Reshaping a minibinder against an archaeal cytidine deaminase

The surface this binder covers is a patchwork of loops and short helical stretches, mixing exposed backbone with aromatic, aliphatic and polar side chains. It belongs to cytidine deaminase from Candidatus Bathyarchaeota archaeon. Nothing here has been tested at the bench: every structure and every effect on binding is a model's prediction.

The target sequence: MNLIELGGDEKKLLEAALKALENAYVLWGCRVGAAVQAEDGEIYAGCNVESWISGLGICAERCAIHHAVIHGNRKIRKIAVVIEGNYMDKAAPCGACLQYIKDFGEKRTQIIMAKAENGKIKPETVQAKTIEEMLPYAINWRDKRNV

The starting binder, 94 residues long: DEFEEFVEKAYEYIREKLRDRDVKNLHIAGAGHSYLIHLEVDGRAFHLLIERYYGAPYYIIEVYSFKDAESGELVMITKLYSKDPDELIRILRQ

Computed backbone of the complex, before any changes:
Amino acid sequence: MNLIELGGDEKKLLEAALKALENAYVLWGCRVGAAVQAEDGEIYAGCNVESWISGLGICAERCAIHHAVIHGNRKIRKIAVVIEGNYMDKAAPCGACLQYIKDFGEKRTQIIMAKAENGKIKPETVQAKTIEEMLPYAINWRDKRNV
Amino acid sequence: DEFEEFVEKAYEYIREKLRDRDVKNLHIAGAGHSYLIHLEVDGRAFHLLIERYYGAPYYIIEVYSFKDAESGELVMITKLYSKDPDELIRILRQ
């Protein structure tokens, strides 16, 4: 999928993620921004925040999901992730974030990924996949949040 | 990079060194500083979270499995501080 094929909601998510990236607090890694569209239809952005104690840091994806949760959401429909620079060949969530997206999403939850350079999305890096495609259902999970 | 090579080697070792076992639903996902490996070995589910921390001389491998047959709760059954994928194989064989 390229930028021309994205719908309006996906473009808004990428823009929100790109804007949030500007505020990332980085010590060792790169700037990352994320934005989720939650079940209420609203967009909640986040960025990575690093700490001198590595275990205290938070990825942009989890920050955005926490943002949606404090507004009463329990489910996300879509998430955009924007990674600045050349640190990785592809823009993709780390393993921990994929699990978090699975926890709050469903099989068809879309993950829209892109790289940014000089404050702009690099159109050729845009791709979209479902959480099922990136973290296939291999083990039977119980989701207690349905109560 | 060295971490991604380790993660790929761990994945290869699972495929190669557990071929005498019933391994199903093996999958690797992730990027950057952490990866997940999911699998079943002889009917037992495992979730492996493999992480690197800046400056550490090892990787962190958290091994999760279901608490019991009826629970949906994943609990950490062990935690490894290592760059040797054979240590992981030993855990999965138990």

Each round makes substitutions in the parent, meaning the best binder so far.

Round 1. Would p.Gly30Glu/p.Leu36Gly hurt how this binder sticks to the target?

Result: Yes, it's predicted to hurt badly, and the variant cannot be placed reliably. In the parent, loop residue Gly30 grazes target Pro93, Cys94, Gly95 and Leu98, while Leu36, on strand 2, rests against target Gly95, Gln99 and Leu135. Glutamate may crowd a tight spot, and glycine gives up leucine's packing. Either could be responsible.

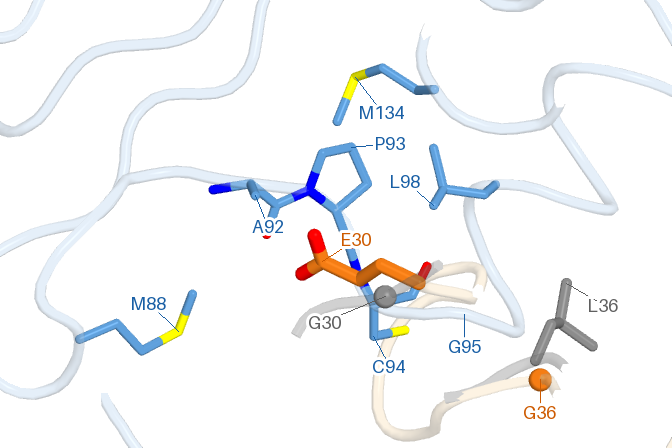
p.Gly30Glu/p.Leu36Gly laid onto the parent's pose near target Pro93, Gly95 and Leu98, with old side chains gray, new ones orange and target residues blue. In every panel, a dashed line is a polar contact in that particular model; the discussion ignores those that don't recur across predictions.

Round 2. Does p.His47Glu/p.Gly55Phe help or hurt?

Result: Helps, by prediction, and this becomes the parent. On strand 3, Glu47 gives up histidine's packing against target Ile139 and Trp141 and only brushes the surface. Binder loop residue Phe55 reaches target Trp28, a plausible aromatic gain that glycine cannot offer. Binder His38 also shifts from target Leu135 to Tyr137. Neither substitution can take sole credit.

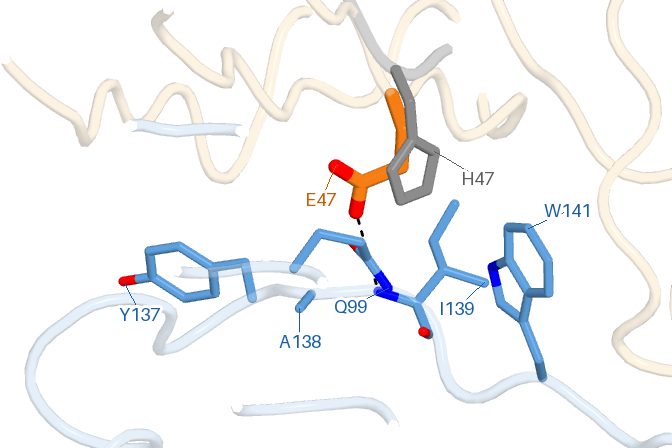
p.His47Glu beside target Ala138, Ile139 and Trp141.

Round 3. Would you expect p.His27Glu to destabilise the binder–target complex?

Result: Yes, the complex is likely destabilised. On binder strand 1, glutamate still lies against target Pro136 and Tyr137 but loses histidine's hydrogen bond to the target Met134 backbone, probably because a carboxylate cannot donate one. Binder Phe66 also loses contact with target Ile139.

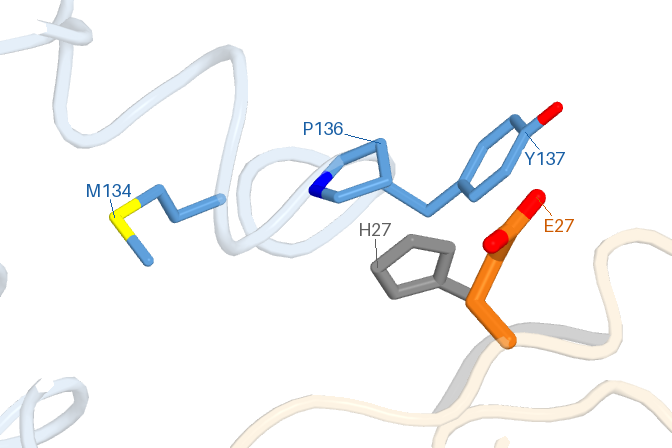
p.His27Glu beside target Met134, Pro136 and Tyr137.

Round 4. Would p.Tyr35Glu/p.Ser71Gln hurt the binder's grip?

Result: Yes, it's predicted to hurt. Position 35, on strand 2, only skims target Gly95 either way, while loop position 71 loses its backbone hydrogen bond to target Arg142. Binder Ala31 gains a backbone bond to target Pro93, but binder His27 loses its hydrogen bond and binder Leu36 much of its packing, so the cost may be partly indirect.

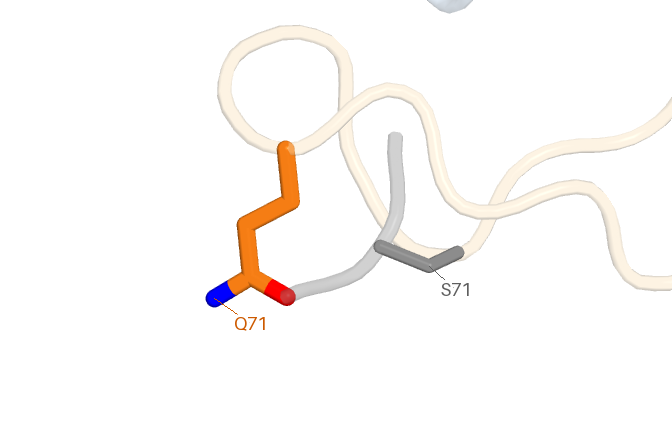
p.Ser71Gln, with the parent laid onto the variant's pose.

Round 5. Does p.His38Asn help or hurt?

Result: Helps, in the model, and Asn38 is carried forward. On strand 2, histidine touches target Tyr137 and Ile139 and hydrogen-bonds to the Tyr137 backbone. The smaller asparagine keeps only the Tyr137 packing, so the contacts don't explain the gain.

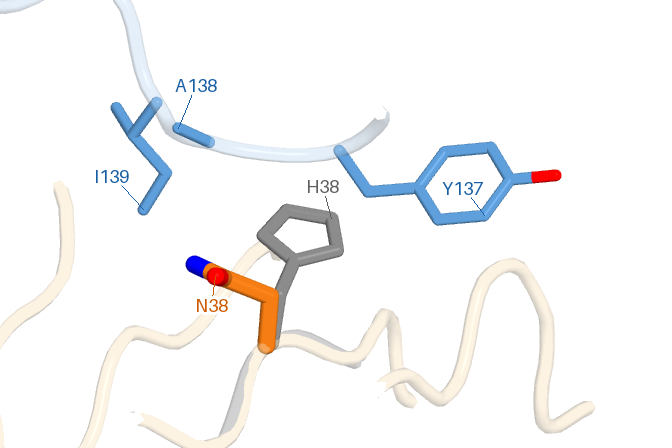
p.His38Asn beside target Tyr137, Ala138 and Ile139.

Round 6. Would you expect p.Arg15Glu/p.Glu47His/p.Phe55Gly to destabilise the complex?

Result: Yes, it is likely destabilised. Position 15, on helix 1, has no lasting target contact, and either residue at 47 touches target Ile139. Removing the binder's Phe55 ring costs packing against target Trp28 and Trp52, a plausible cause that is not tested alone. Binder Asn38 also leaves target Tyr137.

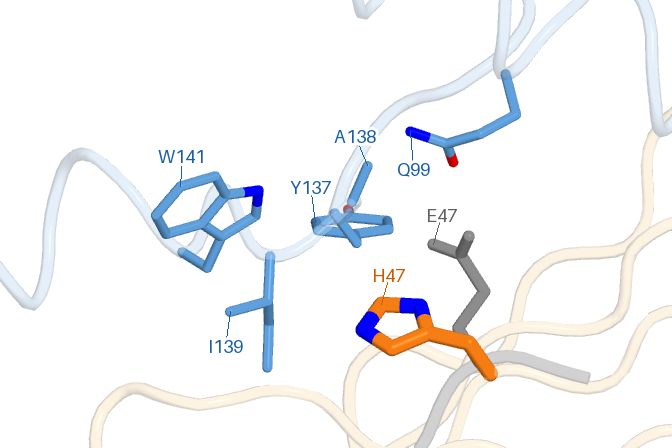
p.Glu47His beside target Tyr137, Ile139 and Trp141.

Round 7. Would p.Asn38Arg/p.Tyr64Ala hurt how the binder sticks?

Result: Yes, it's predicted to hurt a great deal. The long Arg38 trades target Tyr137 for contact with Leu135 and a hydrogen bond to Gln99. On strand 4, Ala64 loses tyrosine's packing against target Trp141. Binder His27 also slips off Tyr137, suggesting that the new bond cannot repay the lost aromatic contacts.

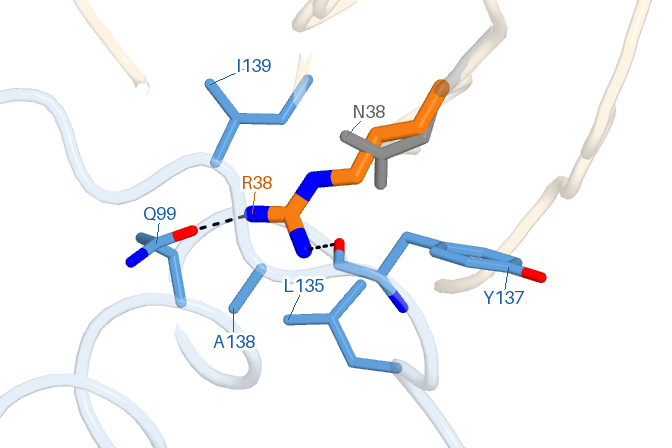
p.Asn38Arg beside target Gln99, Leu135 and Tyr137.

Round 8. Does p.His33Met help or hurt?

Result: Neither, by prediction, so the parent stays. Histidine in this binder loop sits against target Cys94, whereas methionine only grazes Cys94 and Ser54. Elsewhere, binder Glu73 gains a salt bridge to target Lys144. The changes may cancel, or simply matter little.

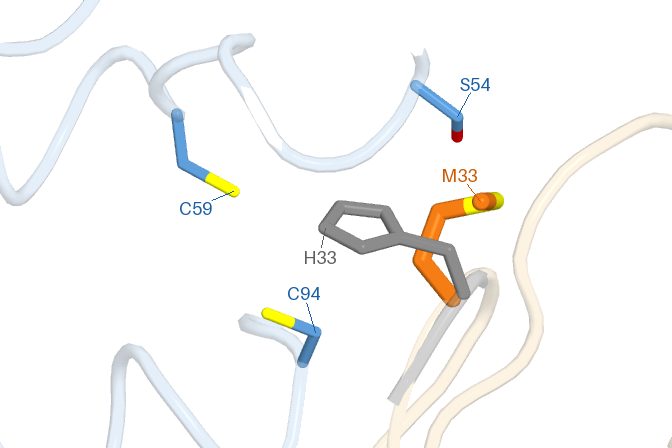
p.His33Met beside target Ser54, Cys59 and Cys94.

Round 9. Would you expect p.Asn25Phe/p.Asn38Phe to destabilise the complex?

Result: Yes, a less stable complex is predicted. Loop position 25 keeps its contact with target Tyr137, but Phe38 moves from that ring to target Leu135 and Ala138. Binder Leu36 loses Leu135 at the same time, hinting that the bulky newcomer competes with its neighbour.

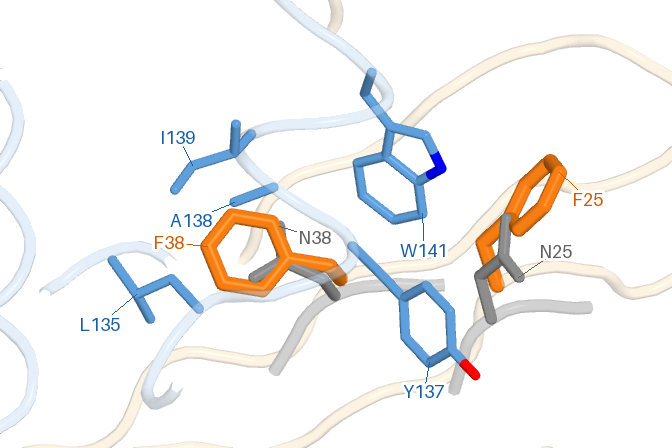
p.Asn25Phe/p.Asn38Phe beside target Leu135, Tyr137 and Ala138.

Round 10. Would p.Tyr53Glu hurt the binder's hold on the target?

Result: Yes, it's expected to hurt. This loop tyrosine lies against target Ser54 and Gly55. Glutamate hydrogen-bonds to Ser54 instead, while binder Tyr54 loses its backbone bond to that serine. A broad ring probably covers these small residues better than a charged group that prefers water.

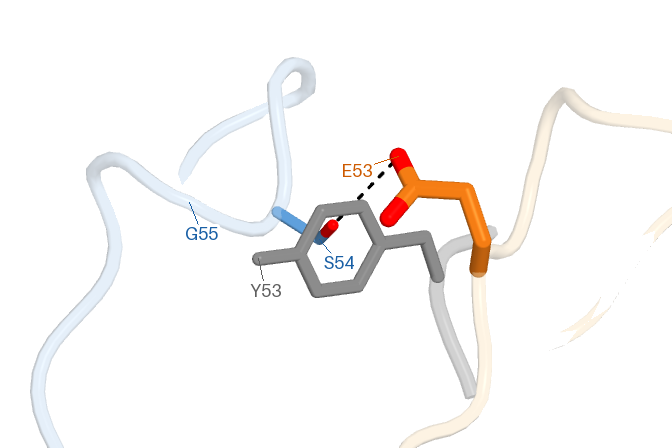
p.Tyr53Glu beside target Ser54 and Gly55.

Round 11. Does p.Ala10Leu/p.His33Met/p.Lys79Ile help or hurt?

Result: Helps, the model predicts, and all three enter the parent. Positions 10, on helix 1, and 79, on strand 5, have no lasting target contact before or after. Met33, about neutral alone, again loosens the contact with target Cys94. Binder Glu47 gains a hydrogen bond to target Trp141, while binder Tyr53 and Tyr54 lose contacts with target Ser54. A subtle repositioning may be at work, but the substituted residues' own contacts don't explain the gain.

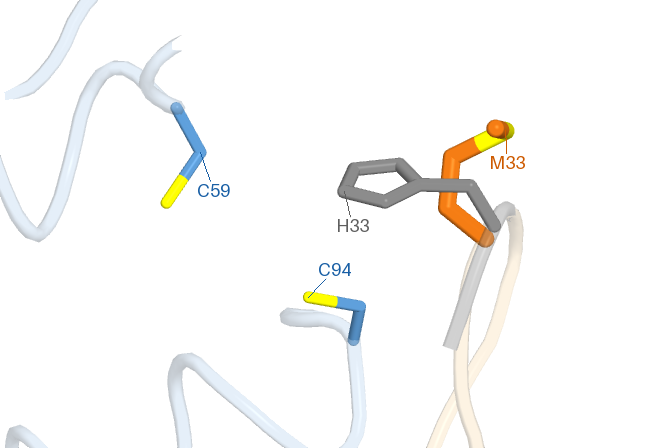
p.His33Met beside target Cys59 and Cys94.

Round 12. Would you expect p.Gly30Ile/p.Gly32Tyr/p.Glu47Trp to destabilise the complex?

Result: Yes, severe destabilisation is predicted, and no reliable binding arrangement emerges. The parent's loop glycines sit lightly on the target, Gly30 by Pro93 to Gly95 and Gly32 by Met88, perhaps leaving little room for bulk. The glutamate that bonds to target Trp141 is gone too, so the blame cannot be divided.

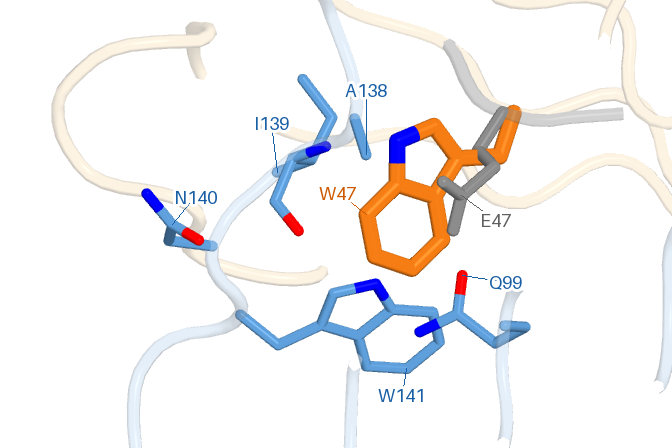
p.Glu47Trp laid onto the parent's pose near target Ile139, Asn140 and Trp141.

Round 13. Would p.Gly30Gln/p.Glu47His hurt how the binder sticks?

Result: Yes, it's predicted to hurt badly, again leaving the binder's placement uncertain. Glutamine adds bulk near target Pro93 to Gly95, and histidine replaces the partner of target Trp141. Charged, hydrophobic and polar replacements for binder Gly30 share this outcome, suggesting a space limit, though each comes with other substitutions.

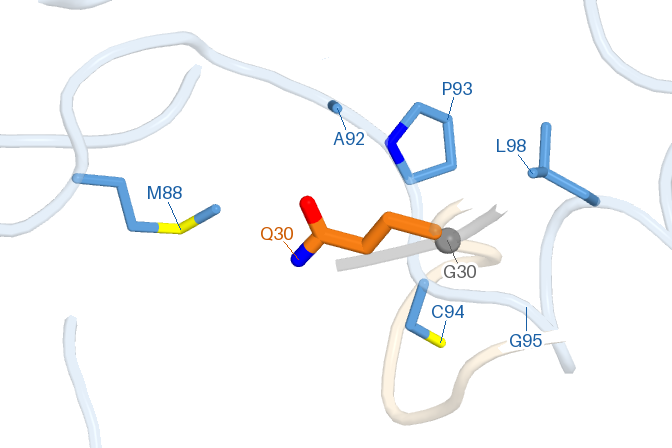
p.Gly30Gln laid onto the parent's pose near target Pro93, Cys94 and Gly95.

Round 14. Does p.Glu47Leu help or hurt?

Result: Hurts, with a large predicted loss. Leucine cannot accept a hydrogen bond from target Trp141 and merely brushes target Gln99. Binder Tyr64 also loses Trp141, and binder Asn38 loses target Tyr137. Glutamate may therefore help seat the surrounding sheet.

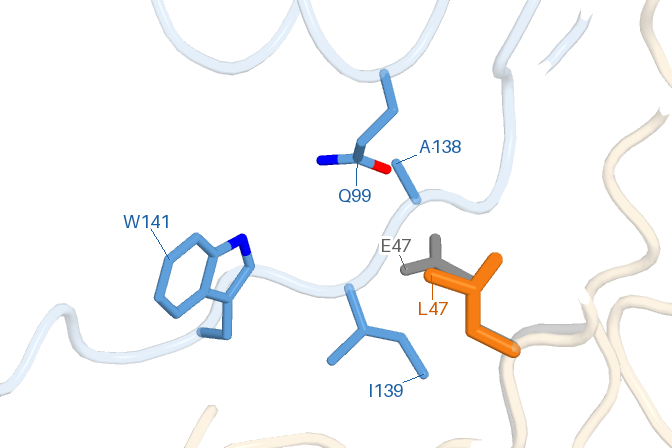
p.Glu47Leu beside target Gln99, Ile139 and Trp141.

Round 15. Would you expect p.Glu47Phe to destabilise the complex?

Result: Yes, the modelled complex is much less stable. The ring settles against target Ala138 and Ile139, but the hydrogen bond to target Trp141 disappears. Binder Tyr64, Leu36 and Gly72 lose their contacts with target Trp141, Gln99 and Arg142, respectively. Hydrophobic packing apparently cannot replace the polar link.

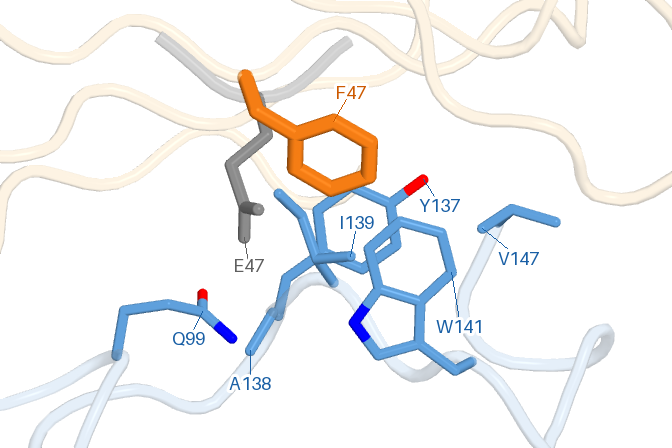
p.Glu47Phe beside target Ala138, Ile139 and Trp141.

The best design comes from round 11 and carries p.Ala10Leu/p.His33Met/p.His38Asn/p.His47Glu/p.Gly55Phe/p.Lys79Ile. It is predicted to bind far better than the starting design, with a confidently modelled interface.

Its sequence: DEFEEFVEKLYEYIREKLRDRDVKNLHIAGAGMSYLINLEVDGRAFELLIERYYFAPYYIIEVYSFKDAESGELVMITILYSKDPDELIRILRQ

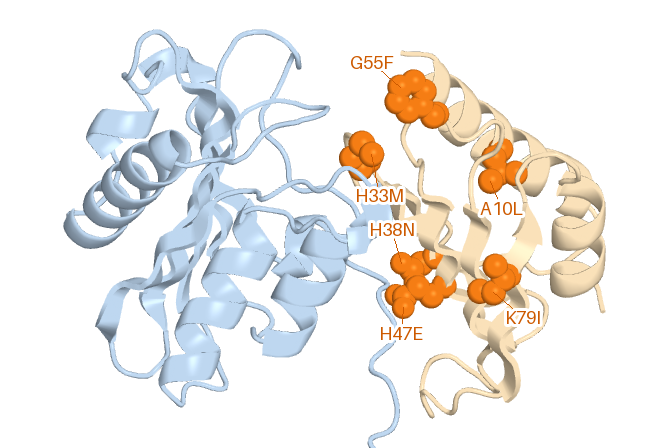
The whole final complex, with the target pale blue, the binder pale orange and side chains that differ from the start as orange spheres.

What does this target want from a binder? The predictions favor a hydrogen-bond acceptor, Glu47, facing target Trp141, with binder Tyr64, Phe66 and Leu74 packed around that tryptophan. They favor binder His27 and a compact Asn38 against target Tyr137, and aromatic rings at binder positions 53 to 55 covering target Gly55 and Trp28. In the modelled complex, binder Ser34 bonds to the backbone of target Gly95 and Ala96, with the binder's hydrophobic Leu36 alongside. Binder position 33 tolerates histidine or methionine.

Single substitutions argue against leucine or phenylalanine at binder position 47, and against glutamate at 27 or 53. Less certainly, because the evidence comes from combined substitutions, the predictions favor keeping Gly30, avoiding large side chains at 38, and preserving the packing of Leu36, Phe55 and Tyr64.